# A Minibinder on the Surface of a (2Fe-2S) Ferredoxin

The binder covers a patch of strands and flanking loops, where hydrophobic side chains lie near lysines and arginines. This surface belongs to the target, a (2Fe-2S) ferredoxin from Alphaproteobacteria, and the binder is a helical miniprotein of 90 residues.

Target sequence: MIRVLASRWQGSVLVCGKCSKKLGGGFGEKGRTPLAKMLRAVLGLKKGRKAERGVVEVKCLGVCPKNAVVMVDGARPNRWLLVPAGADASEVVATLTER

Starting binder: QSELDRLYDDYIKLMRELAKIDMPEAERLGQVALNFLIELGMIDEDADDGKESDKAIARLKEELRLEMKKNLPDLKAAVAAVKAEAAAES

The predicted pose of the binder on its target:
């Protein structure tokens, strides 16, 4: 039987840490802000297990695009997103809320 | 802990396979795998932020490792079944 963990994370996203390291950040005014950090700031989210929902940075997601960061929408786990370096924070958030 | 790293890679591979299948069961299985990876990432963030002792972090990771290891065979079998069903419909 597959055990299902209680999911408080349906509004959360996974962000590839390897992609962010390769870009030296890739986002923000100077291009040095990692995607996960930028999203947390825009969404007003805290790190850690006690956050209501989160932007979770994992190591590698197995997809390594050039000049972009891969992320997975926690509400739509089959929707893997390629976020180009330098993308505007509001554009990324709009994509996550898109139907 | 190379076993936890290997389990992580196995779960990622399954999520990638499931993402290619447009079926409700594939989405459900993807969510199951995703929940394990979210939990691991949050434990690592607590460790990085110093919010938990090293002993507490090790215990949490061991608990997660055991659950991931326990569920992996059933998860693999379920993914194989969904892939076979998707192939039959094409």
């Amino acid at each position: 039987m597959i055990r299902v963990l209680a999911s408080r994370w349906q509004g959360s996203v996974l962000v590839c840490g390897k992609c962010s390291k390769k870009l030296g950040g890739g986002f923000g005014e100077k291009g040095r802000t990692p995607l996960a950090k930028m999203l947390r700031a825009v969404l007003g989210l805290k790190k850690g297990r006690k956050a209501e929902r989160g932007v979770v940075e994992v190591k590698c997601l197995g997809v390594c695009p050039k000049n972009a960061v891969v992320m997975v929408d926690g509400a739509r786990p089959n929707r893997w997103l390629l976020v180009p370096a330098g993308a505007d924070a509001s554009e990324v958030v709009a994509t996550l809320t898109e139907r | 802990q190379s076993e936890l790293d290997r389990l992580y890679d196995d779960y990622i591979k399954l999520m990638r396979e499931l993402a290619k299948i447009d079926m409700p069961e594939a989405e459900r299985l993807g969510q199951v795998a995703l929940n394990f990876l979210i939990e691991l990432g949050m434990i690592d963030e607590d460790a990085d932020d110093g919010k938990e002792s090293d002993k507490a972090i090790a215990r949490l990771k061991e608990e997660l490792r055991l659950e991931m290891k326990k569920n992996l065979p059933d998860l693999k079998a379920a993914v194989a079944a969904v892939k076979a069903e998707a192939a039959a419909e094409s």

Every structure and binding outcome here is computed rather than measured. Each variant makes one substitution in the working design, the best binder so far, and is compared with it.

## The target's strands and neighboring loops

Q: Would L37V, in helix 2, leave the binder holding the target any differently?

A: Yes, more strongly, by prediction. Leucine touches target L14, while valine touches both L14 and V58, suggesting that the shorter, branched side chain fits these strands better. Some contacts with the target's N-terminus are lost. L37V is carried forward.

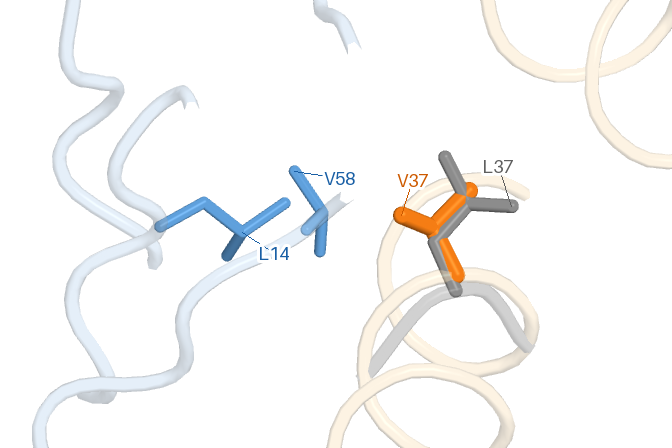
L37V beside target L14 and V58, with the old side chain gray, the new one orange and target residues blue. Throughout, dashed lines are the polar contacts of just the one model drawn; the text counts only contacts that most of the models share.

Q: How does binding shift, if at all, with R16V in helix 1?

A: Predicted binding shifts sharply downward. Arginine hydrogen-bonds to the backbone of target G62 and lies against W80. With valine no reliable pose emerges, perhaps because it lacks both the reach and the hydrogen-bond donors.

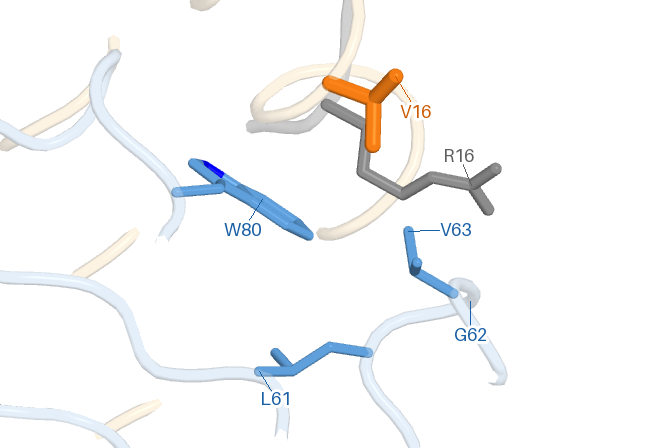
R16V near target L61, G62, V63 and W80.

Q: Does I38K, in helix 2, make the binder stick better?

A: Yes, modelled binding improves. Isoleucine rests against target S12 and L14. Lysine keeps L14, reaches V56 and hydrogen-bonds to S12, so a hydrocarbon stem with a polar tip seems to suit this spot. Binder M42 and E45 also gain contacts with target R53. I38K joins the working design.

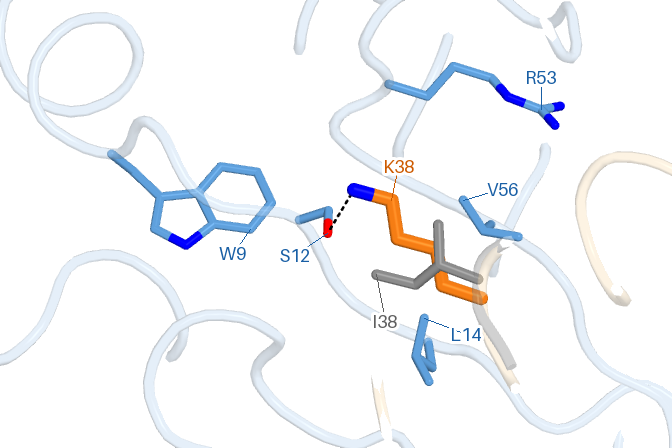
I38K among target S12, L14, R53 and V56.

Q: Would E45P, further along helix 2, change how the binder holds on?

A: Yes, it is predicted to bind far more weakly. Glutamate forms salt bridges with target R40 and R53 and a hydrogen bond to the E57 backbone. Proline makes no lasting contact, and the binder moves. Losing the charge probably hurts, and proline may also distort the helix.

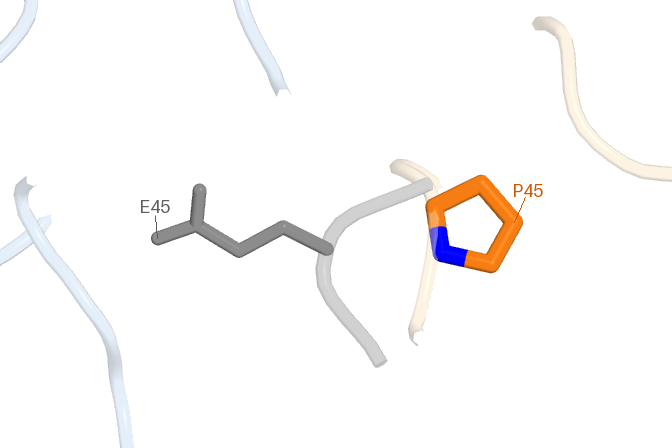
E45P, with the old binder laid onto the new pose.

## Around target W80, K59 and L14

Q: Which way, if either, does M15F in helix 1 move binding?

A: Far downward, in the prediction. Methionine lies against target W80, whereas the phenylalanine variant cannot be placed with confidence. A rigid ring may not fit where a flexible chain does.

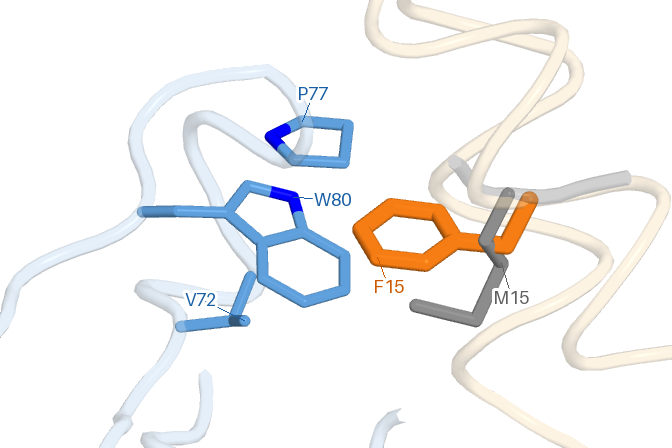
M15F near target V72, P77 and W80.

Q: Does Y8W, early in helix 1, give a better grip?

A: No, computed binding worsens. Tyrosine touches target K59 and C60 and hydrogen-bonds to the C60 backbone. Tryptophan keeps that bond but leans on V58 and K59, while binder V37 loses target V58. The larger ring may disturb nearby packing.

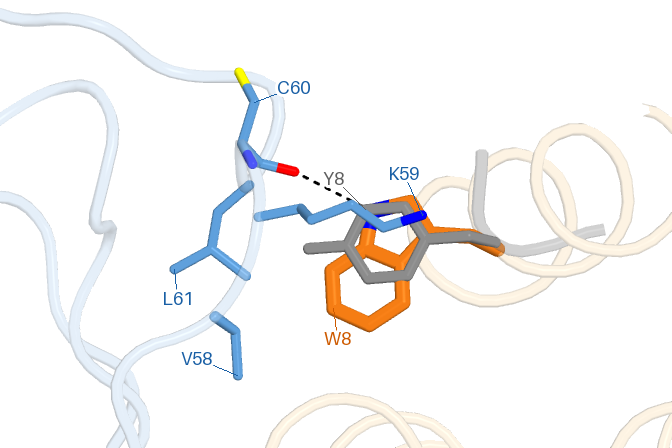
Y8W beside target V58, K59 and C60.

Q: Would the binder hold any differently with L34F in helix 2?

A: No, essentially no differently, by prediction. Leucine meets target L14, G74 and P77. Phenylalanine gives up P77 and adds S12, V13 and V72, but binder Q31 loses its hydrogen bond to target G74, and binder V37 loses target V58. Gains and losses may cancel, and leucine stays.

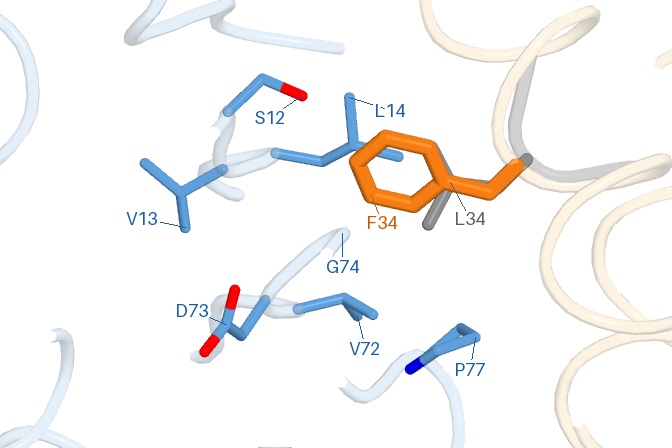
L34F among target S12, L14, V72, G74 and P77.

Q: How does binding respond, if at all, to A19H in helix 1?

A: Predicted binding hardly shifts. Alanine touches target N78, and histidine touches W80 as well, with no evident benefit. The working design keeps alanine.

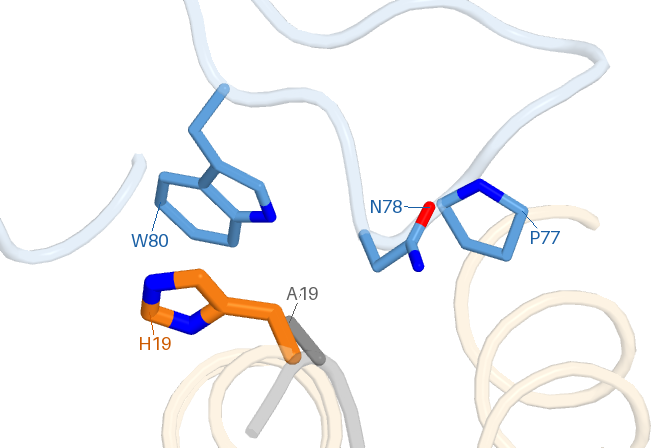
A19H near target P77, N78 and W80.

## Along the target from V56 to G62

Q: Does Y8R help the binder stick?

A: No, modelled binding is much worse. Tyrosine's packing and backbone hydrogen bond give way to a positive charge close to target K59, which also loses its salt bridge with binder D5. Repulsion is the likely cause, and a new bridge from binder E39 to target R49 does not compensate.

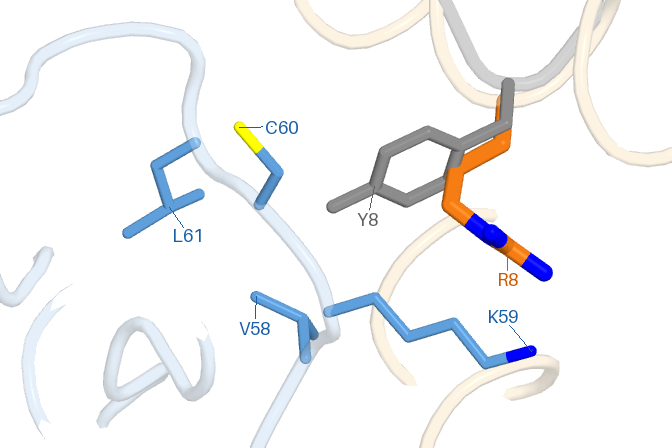
Y8R beside target V58, K59 and C60.

Q: Would I12Y, in helix 1, alter the binder's hold?

A: Yes, the predicted hold is far weaker. Isoleucine sits against target L61, and tyrosine yields no trustworthy pose. There is probably too little room for a ring against this loop.

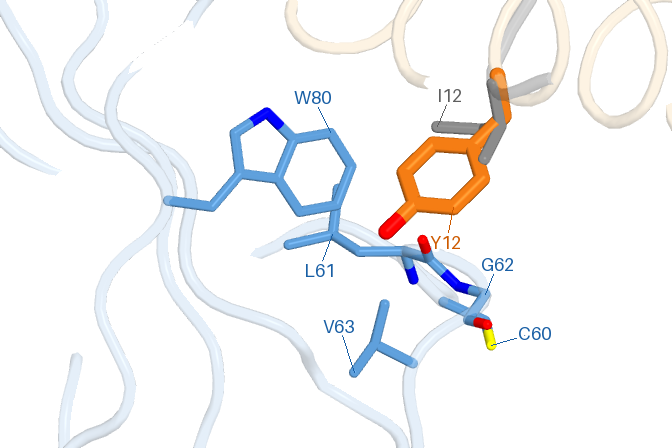
I12Y laid onto the earlier design's pose, near target C60, L61 and G62.

Q: What shift, if any, comes with G41W in helix 2?

A: A steep fall in computed binding. Glycine only grazes target V56, E57 and V58, and with tryptophan no dependable complex is found. The helix presumably passes too close to this strand to admit such bulk.

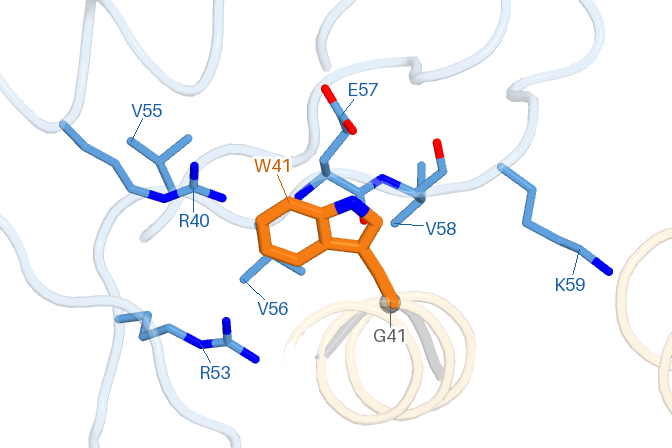
G41W laid onto the earlier design's pose, near target V56, E57 and V58.

Q: Does I12A make the binder stick better?

A: Yes, predicted binding improves greatly. Alanine still touches target L61, as isoleucine does. Binder M15 now reaches target L61 and V72, and binder R16 hydrogen-bonds to the L61 backbone, although binder Y8 and D46 give up some packing. The small side chain seems to let helix 1 settle closer, consistent with the tyrosine result. I12A is carried forward.

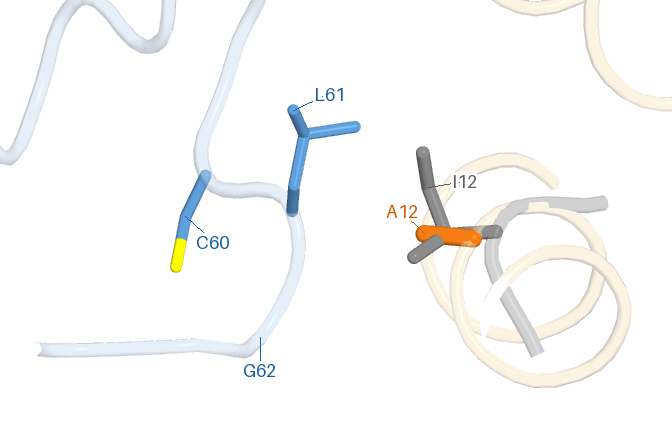
I12A beside target C60, L61 and G62.

## Across the face of helices 1 and 2

Q: Would K38H leave binding any different?

A: Yes, far weaker in the model. Histidine touches target W9, S12, L14 and V56 but lacks lysine's hydrogen bond to S12. Binder M15 also loses target L61 and V72, and binder Q31 its bond to target G74. Despite new contacts with target R49, the ring appears to seat both helices less well.

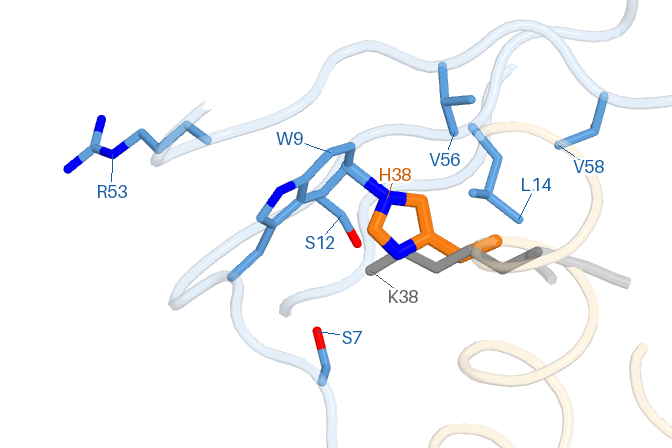
K38H among target W9, S12, L14 and V56.

Q: How does R16L shift binding, if it does?

A: The prediction drops a long way. Leucine keeps arginine's contacts with target V63 and W80 but loses G62 and the hydrogen bond to the L61 backbone, and the binder changes position. Together with R16V, this suggests that hydrophobic contact cannot replace arginine's polar tip.

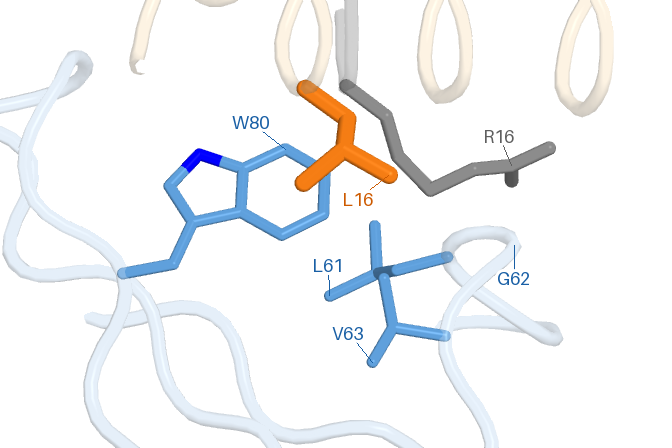
R16L near target L61, G62, V63 and W80.

Q: Does V37L, which restores the starting residue, tighten the grip?

A: No, expected binding is worse. Valine rests on target V58, while leucine only brushes L14, V58 and L61, and binder M15 loses target L61. Valine seems the better fit in both backgrounds, and it stays.

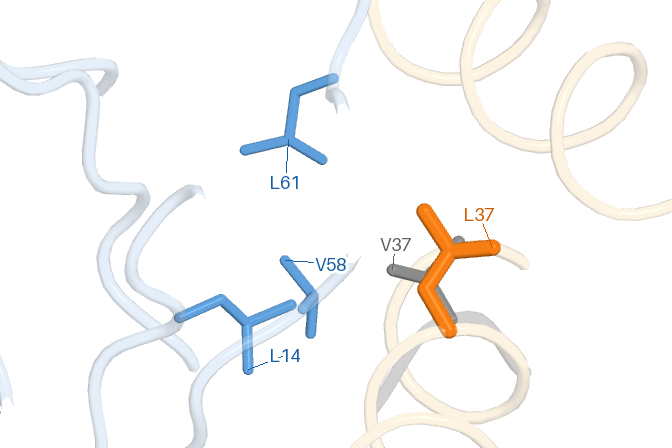
V37L beside target L14, V58 and L61.

Q: Would Y8W make a difference now that the binder carries A12?

A: Yes, predicted binding weakens again. Tyrosine here touches target K59 and hydrogen-bonds to its backbone. Tryptophan bonds to the C60 backbone instead and adds V58, while binder M15 loses target L61 and V72 and binder R16 loses target V63. Once more, the larger ring appears to cost its neighbors their contacts.

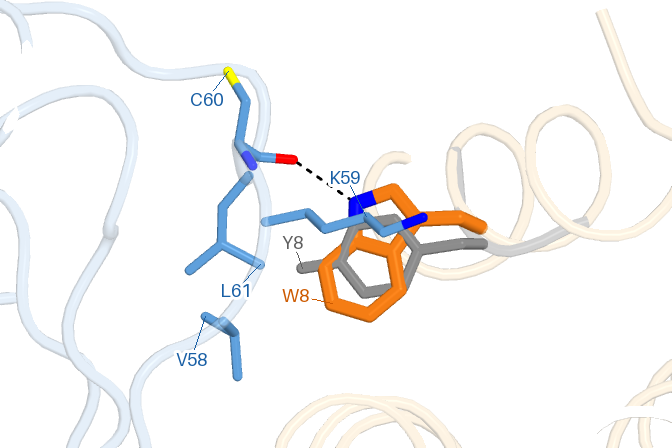
Y8W near target V58, K59, C60 and L61.

## The whole interface

The best design combines L37V, I38K and I12A, and is predicted to bind far better than the start, with a confidently modelled interface.

Final binder: QSELDRLYDDYAKLMRELAKIDMPEAERLGQVALNFVKELGMIDEDADDGKESDKAIARLKEELRLEMKKNLPDLKAAVAAVKAEAAAES

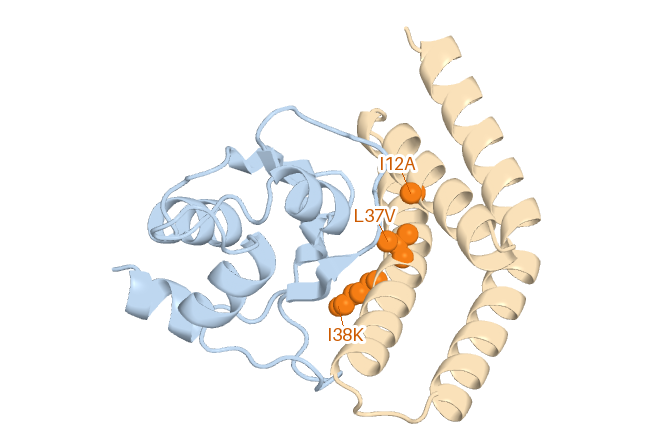
The final complex, with the target pale blue, the binder pale orange and the side chains changed by I12A, L37V and I38K as orange spheres.

What does this target want from a binder? On helix 1, the predictions favor tyrosine at 8 beside target K59, a small residue at 12 against target L61, flexible methionine at 15 by target W80, and arginine at 16 to bond with the loop backbone. On helix 2, they favor compact valine at 37, lysine at 38 reaching target S12, glycine at 41 where the strand runs close, and glutamate at 45 facing target R40 and R53.

Larger rings at binder positions 19 and 34 bring no predicted gain. The predictions argue against rings at 12, 15, 38 and 41, tryptophan or positive charge at 8, leucine at 37, purely hydrophobic side chains at 16, and proline at 45.